# Side-chain swaps in a minibinder against a DUF3850 protein

A tryptophan ends the chain of this target, a DUF3850 domain-containing protein from Cytophagales, and lies near a loop rich in leucine and proline. An 85-residue minibinder was modelled against this region and the neighboring strands. All structures and binding changes here are a computational model's predictions, not experimental observations.

Target: MTYQYTAPHASVVLPTPSTHELKVWPACFAAVETGAKPFDVRENDRHFSVGDVLLMREYEPESEQYSGRTTTRWISYILNGGAFGVAAGWCILGFSELPPLPPGINDTRLW

Starting binder: MRKIKRRAFKLGKKLLKKAPDSKSAHIFPTHLYYGRAMGNYKELFEMAKEDLDIIEKEVEGREDKDEIKKIIKEIREDIDKLIAN

Computed backbone of the complex, before any changes:
């Protein structure tokens, strides 16, 4: 799904972000919270796009329970598998605490 | 204006703590940030304000709704100042 916007400088199609729920094991969740782990390695089992939201839910596999803790990130970069030692069918999701800049916009001074 | 960024971040944290799957809470930062990044683009700011309208309705049953509505009011005022420039 996409929004269509007409920006003052050019007509731009801005994609509407989707939200993806992810189970994240406790050690990885802690590393995401501190900022030490600004990425996720995962099977590409759904359609991820830059700008999408990752709703990370802390999940303990041994007890098969969610802790109730969550954290939210925006996908800022995707490395699709099949190159750089990443297996086909897998991807690396780079993410941040802020939405990425729209295509063609390089100036962050306003935000 | 770093105040609007700070207020928007505070709002998101409060919303997502109790409603982590709120679509309006997920989308609002994108509309606001894109509007700022594109030179205070009015149409994106209006969409951000529509997201805030939805958020206000979503929080009506929460015990902290008045605190959240105060933050939303401050953000609307910030947006309106930016549009007026």
């Amino acid at each position: 799904m996409t929004y269509q916007y007409t920006a003052p400088h050019a007509s731009v199609v801005l994609p509407t972000p989707s939200t993806h729920e992810l189970k994240v094991w406790p050690a990885c969740f802690a590393a995401v919270e501190t900022g030490a782990k600004p990425f996720d390695v995962r099977e590409n089992d759904r359609h991820f796009s830059v700008g999408d939201v990752l709703l990370m839910r802390e999940y303990e596999p041994e007890s098969e329970q969610y802790s109730g803790r969550t954290t939210t990130r925006w996908i800022s970069y995707i490395l699709n598998g099949g190159a750089f030692g990443v297996a086909a069918g897998w991807c690396i999701l780079g993410f941040s605490e802020l939405p990425p800049l729209p295509p063609g916009i390089n100036d962050t001074r306003l935000w | 204006m770093r105040k609007i960024k700070r207020r928007a971040f505070k709002l998101g944290k409060k919303l997502l703590k109790k409603a982590p799957d709120s679509k309006s809470a997920h989308i609002f930062p994108t509309h606001l940030y894109y509007g700022r990044a594109m030179g205070n683009y009015k149409e994106l700011f209006e969409m951000a304000k529509e997201d805030l309208d939805i958020i206000e309705k979503e929080v009506e049953g929460r015990e902290d709704k008045d605190e959240i509505k105060k933050i939303i009011k401050e953000i609307r005022e910030d947006i309106d100042k930016l549009i007026a420039n």

At the start, the binder's helix 1 touched target W111, L98 and T72, while helix 2 ran from target T19 past W74 and P99 to L110. A script chose the swaps, making each variant from the best design so far.

## K5F/H26Q/H31K

K5F/H26Q/H31K was predicted to be deleterious. In the starting binder, K5 on helix 1 lay against target L98 and W111. On helix 2, H26 hydrogen-bonded to target T19 and touched V53, while H31 grazed target Y3. The variant could not be placed reliably, so disruption of the K5 or H26 contacts is only a possible cause.

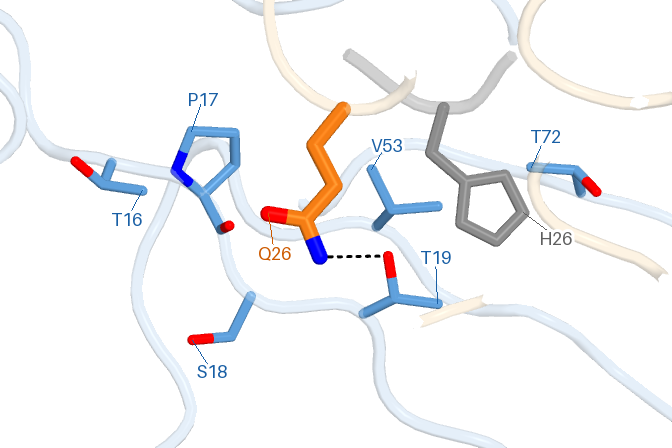
H26Q near target P17, T19 and V53, with the old side chain gray, the new one orange and target residues blue. Dashes in these pictures mark polar contacts in a single prediction; some don't hold up in repeat predictions, and the text doesn't count them.

## R36L

R36L, on helix 2, made the design more likely to bind, by the model. Arginine had hydrogen-bonded to the backbone of target L110 and touched L110 and W111; leucine kept only the nonpolar contact with L110. Elsewhere, binder F9 gained target L98 and P99, and binder K13 bonded to the target's E97 backbone, while binder K5 and P20 lost some packing.

A shorter, uncharged side chain may have suited this greasy patch and let helix 1 settle differently. This became the best design so far.

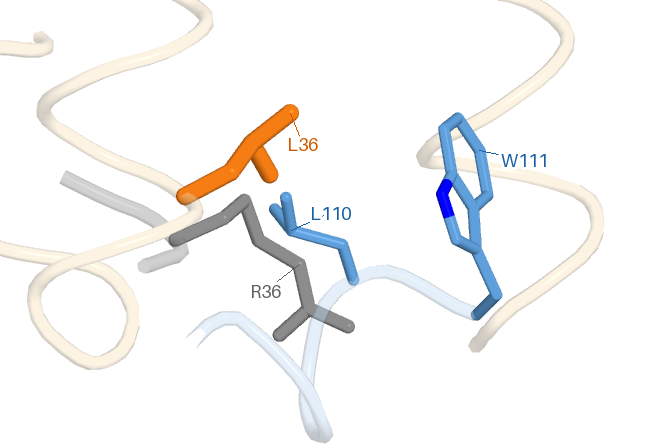
R36L beside target L110 and W111.

## K13L/K17F/Y33T

Against the R36L design, K13L/K17F/Y33T was predicted to be strongly deleterious. The helix 1 lysines had formed salt bridges, K13 with target E97 and K17 with target E33. Binder Y33 had covered target L98, P99, L101 and L110, a span threonine could hardly match. No dependable pose emerged, and any of these losses could have mattered.

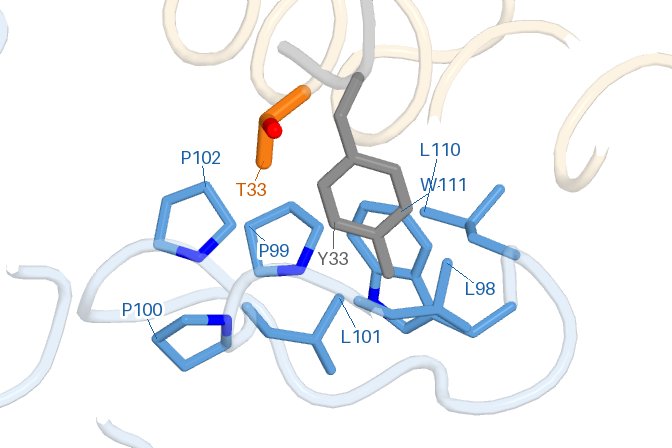
Y33T with target L98, P99, L101 and L110.

## T30L/M38F/E43A

With T30L/M38F/E43A, the design was far less likely to bind, by the model. On helix 2, T30 had rested against target P17, and M38 had brushed target L14, I105 and R109. E43 on helix 3 had no lasting contact. Bulkier side chains may have crowded helix 2, but there was no trustworthy pose to check.

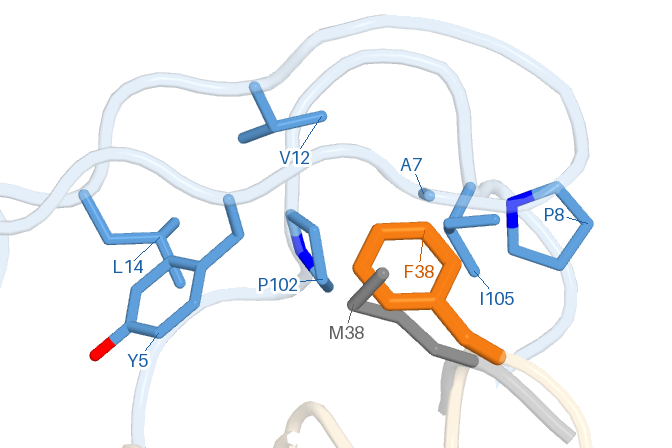
M38F among target Y5, L14, P102 and I105.

## P20R/M38V/Y41T

The prediction for P20R/M38V/Y41T was deleterious. In the binder's loop, P20 had touched target T70; arginine reached target L55 instead and put its positive charge near target R57. Binder V38 met target P102 and I105, while T41 on helix 3 lost tyrosine's faint contact with target Y5. The salt bridge from binder D21 to target R57 also disappeared, so unfavorable charge around this loop may have contributed.

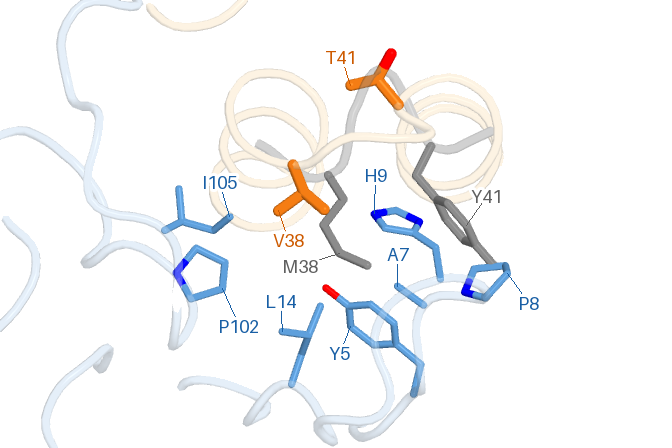
M38V and Y41T near target Y5, L14, P102 and I105.

## L16M/M38Q/Y41F

L16M/M38Q/Y41F left the design much less likely to bind, by the model. L16 on helix 1 had sat against target strand residues T72 and W74, whereas binder M38 and Y41 made only glancing contacts. The variant's placement was uncertain, and the old contacts do not explain so large an effect from fairly mild swaps.

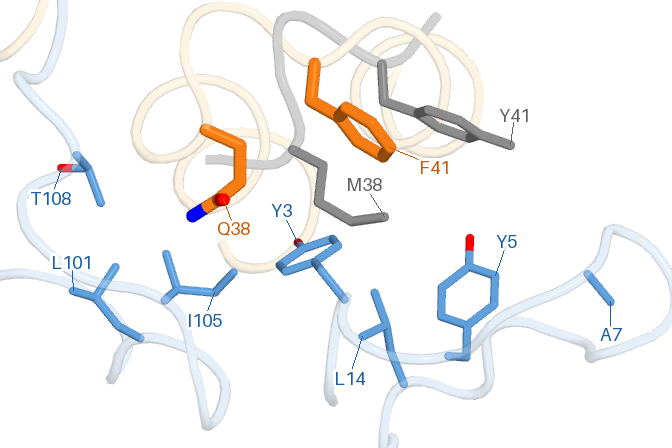
M38Q and Y41F with target Y3, Y5, L14 and I105.

## D21F/H31R

D21F/H31R was predicted to be deleterious. Binder loop residue D21 had formed a salt bridge with target R57, though it also lay near the like charge of target E21. In this pose, phenylalanine found no steady partner, and binder R31 only skimmed target Y3. Binder L36 also traded target L110 for W111. The swaps apparently gave up a salt bridge for little return in this setting.

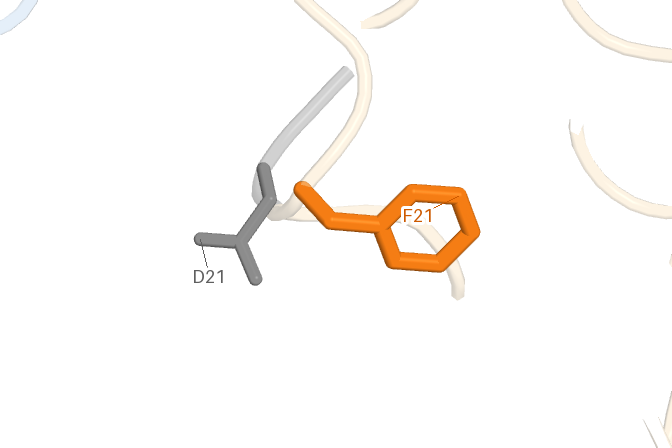
D21F, with the old binder laid onto the new pose and no target residue close enough to draw.

## R2M/A37F

By the model, R2M/A37F made binding far less likely. R2 on helix 1 had lain against target W111 and hydrogen-bonded to its backbone, a bond methionine's side chain cannot donate. A37 on helix 2 had touched target L110, perhaps with no room for a ring. Both explanations remain guesses, since the model settled on no clear pose.

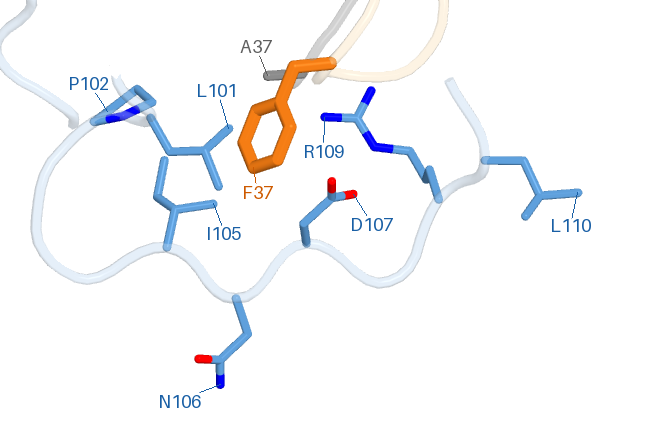
A37F among target L101, I105, D107 and L110.

## A37I/L44F

A37I/L44F was predicted to be strongly deleterious. Both swaps enlarged side chains that already met the target: A37 at target L110, and L44, on helix 3, at target L14. No reliable complex resulted. Another setback with a larger residue at binder position 37 suggested tight space, although neither variant changed it alone.

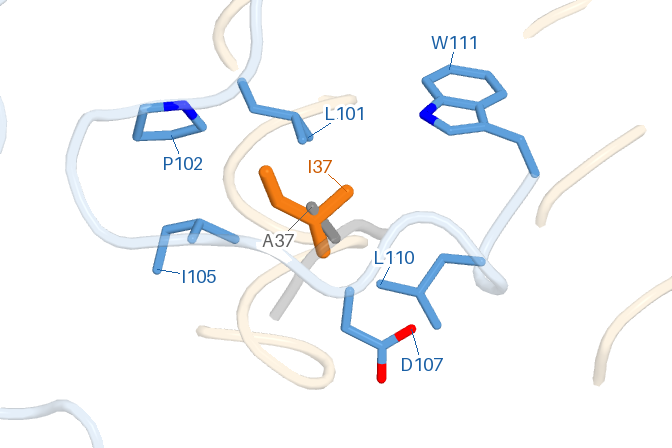
A37I near target L101, D107 and L110.

## R2E/F9L

The model rated R2E/F9L much less likely to bind. Glutamate reversed the charge of binder R2, which had bonded to the backbone of target W111, at the negatively charged chain end. Leucine removed the helix 1 ring that had covered target L98 and P99. Repulsion and poorer packing are both plausible, but the new arrangement was unresolved.

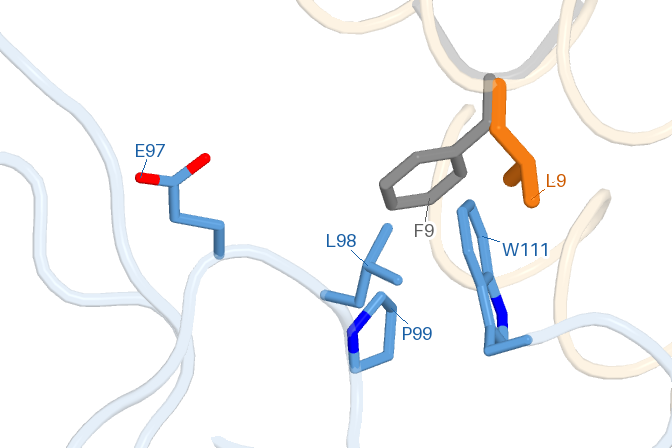
F9L beside target E97, L98, P99 and W111.

## H26D/G39D/M47E

H26D/G39D/M47E had a strongly deleterious predicted effect. Of these binder residues, only H26 had been well engaged, with target T19 and V53. Loop residue G39 had grazed target R109, and M47 on helix 3 had no steady partner. Without a credible pose, losing the histidine could not be separated from adding so much negative charge.

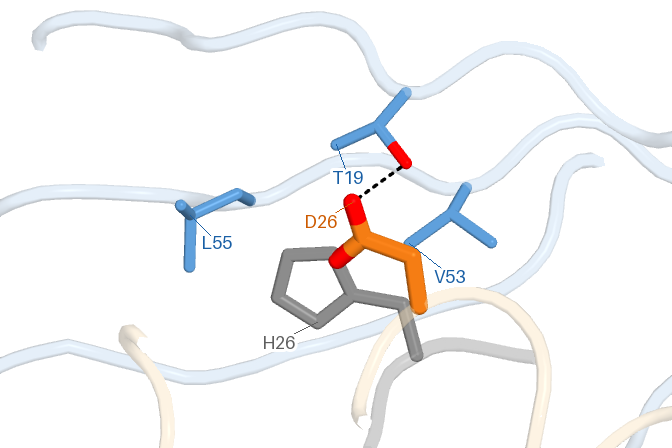
H26D with target T19, V53 and L55.

## Y34W/G39D/Y41N

Y34W/G39D/Y41N was less likely to bind, by the model. On helix 2, W34 kept tyrosine's contacts with target L14 and P102 and added a hydrogen bond to the target's P100 backbone. Binder D39 and N41 had no steady partners. However, binder K13 lost its backbone bond to target E97, D21 its bridge to target R57, and L36 its contact with target L110. The local gain may have cost fit elsewhere.

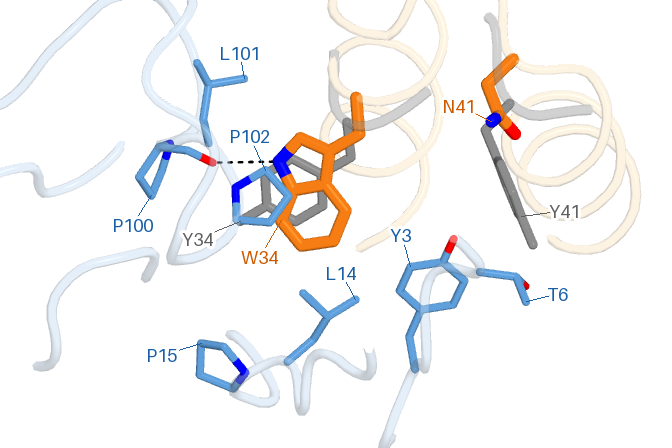
Y34W and Y41N near target Y3, L14, P100 and P102.

## F9I/P20F

F9I/P20F was predicted to be highly deleterious. Binder F9 had covered target L98 and P99, and binder P20 had touched target T70. The variant could not be placed with confidence. Isoleucine may have been a poor substitute for a flat ring, and removing proline may have loosened the loop after helix 1.

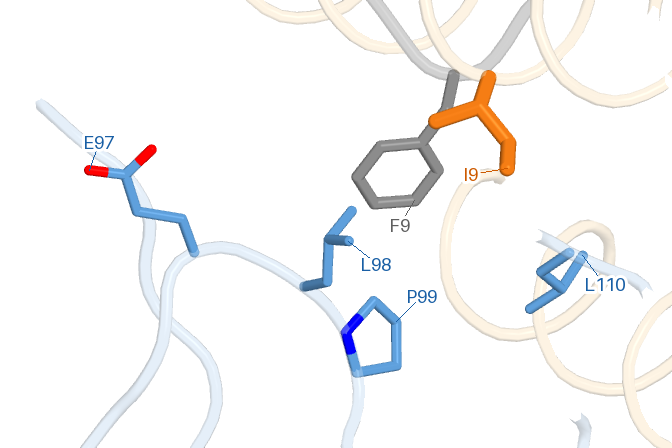
F9I beside target L98, P99 and L110.

## K5D/K13Y/A37I

Binding was far less likely with K5D/K13Y/A37I, by the model. Binder K5 had bonded to the backbone of target R109 and touched L110, while binder K13 had held target E97 through a salt bridge and a backbone bond. Both lysines went as binder A37 was again enlarged beside target L110. No firm pose was available to apportion the effect.

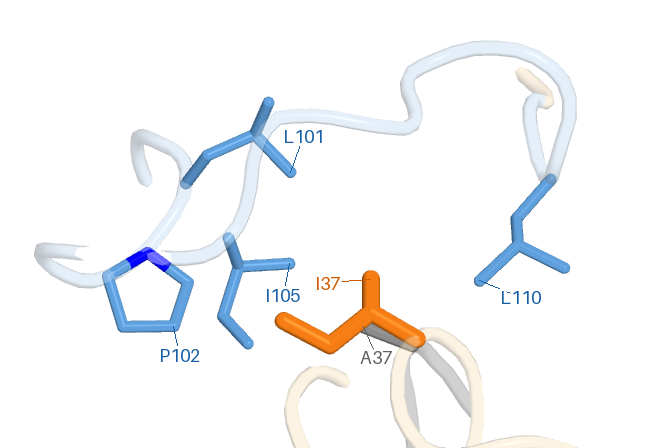
A37I with target L101, P102, I105 and L110.

## R6K/G39D/Y41N

R6K/G39D/Y41N was predicted to be neutral and was not kept. On helix 1, lysine lay against target W111 as arginine had. The other swaps removed only faint contacts with target R109 and Y5. Their tolerance here points to Y34W as the likelier liability in Y34W/G39D/Y41N, although it was never tried alone.

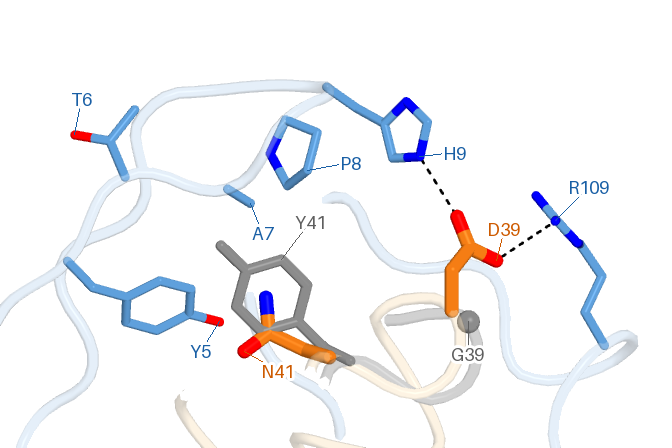
Y41N and G39D near target Y5, T6 and R109.

## K5E/E43D

K5E/E43D came out as deleterious in the prediction. Binder E5 formed a salt bridge with target R109, replacing lysine's backbone bond there and its contact with target L110. Binder D43 reached target Y5. Yet binder D21 lost target R57, H26 lost target V53, and L36 lost target L110, while binder K13 approached the like charge of target R73. These changes seemingly outweighed the gains.

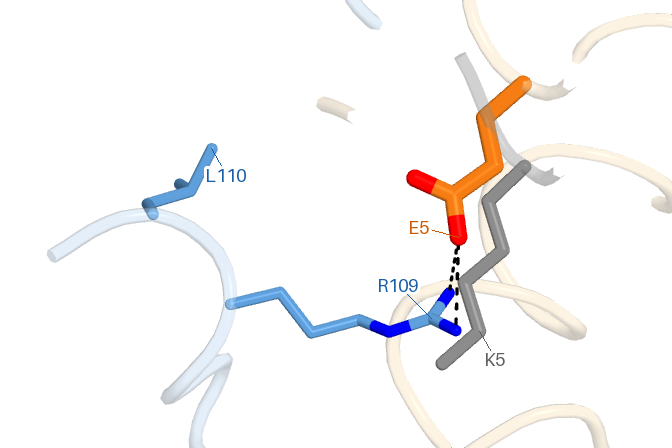
K5E beside target R109 and L110.

## P29F/H31R/I83E

P29F/H31R/I83E was predicted to be strongly beneficial relative to the R36L design. On helix 2, P29 had touched only target W74, whereas phenylalanine spanned W74, L98 and P99. Binder H31 had lacked a steady partner, but arginine hydrogen-bonded to target T16 and the P15 backbone. Position 83, on helix 4, made no lasting contact before or after. Binder K13 lost its hold on target E97.

The ring plausibly filled a hydrophobic gap, and replacing proline may have steadied the helix. H31R had also appeared in a deleterious variant, making P29F an appealing explanation, but no swap was isolated. All three joined R36L in the best design so far.

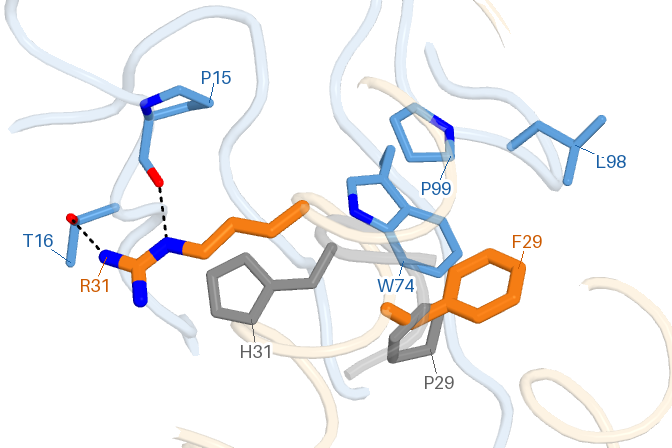
P29F and H31R with target P15, T16, W74, L98 and P99.

## M1N/D21F

Added to that design, M1N/D21F made binding more likely, by the model, and both swaps were kept. Binder position 1 had no steady contact either way. F21 gave up the salt bridge to target R57 but lay against target L55, R57 and T70. Binder Y34 and M38 gained target L14, while binder R31 lost its bond to target P15.

D21F had found no partner in D21F/H31R, so the changed background may have brought the ring within reach of the strands. A contribution from M1N cannot be excluded.

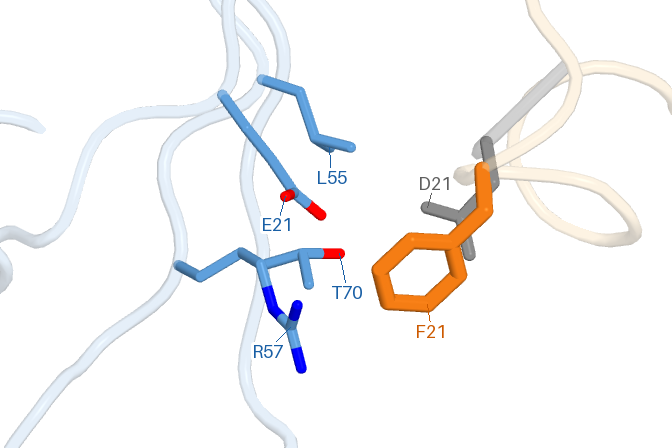
D21F among target E21, L55, R57 and T70.

## The resulting design

The overall best was M1N/D21F/P29F/H31R/R36L/I83E. By the model, it was far more likely to bind than the start, and its interface was predicted with confidence.

Final binder: NRKIKRRAFKLGKKLLKKAPFSKSAHIFFTRLYYGLAMGNYKELFEMAKEDLDIIEKEVEGREDKDEIKKIIKEIREDIDKLEAN

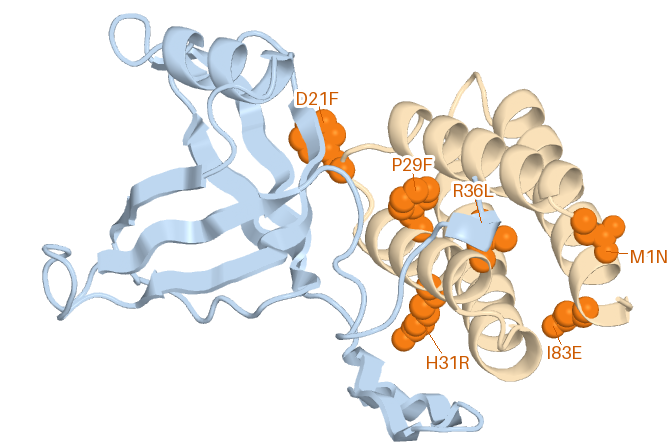
The final complex, with the target pale blue, the binder pale orange and side chains that differ from the start as orange spheres.

## What this target wants

The predictions favored aromatic binder residues over the target's hydrophobic surface: F29 across target W74, L98 and P99, F9 and Y33 around target L98 and L110, and Y34 by target L14. Leucine beat arginine at binder position 36, the only swap tested alone. Phenylalanine at binder position 21 suited target L55, R57 and T70 when the pose let it reach them.

Hydrogen bonds surrounded this core, from binder H26 to target T19, T30 to target W74, R31 to target T16, and R6 to the target's terminal backbone. Binder M38 and helix 3 covered target Y3, Y5 and L14.

The predictions disfavored variants that enlarged binder A37 or Y34, removed the rings at binder positions 9 and 33, replaced binder H26 or P20, or made binder R2 or K5 acidic. Those warnings all come from combined swaps and remain inferences. A new hydrogen bond or salt bridge did not guarantee better predicted binding, so each swap is best judged by what happens across the whole interface.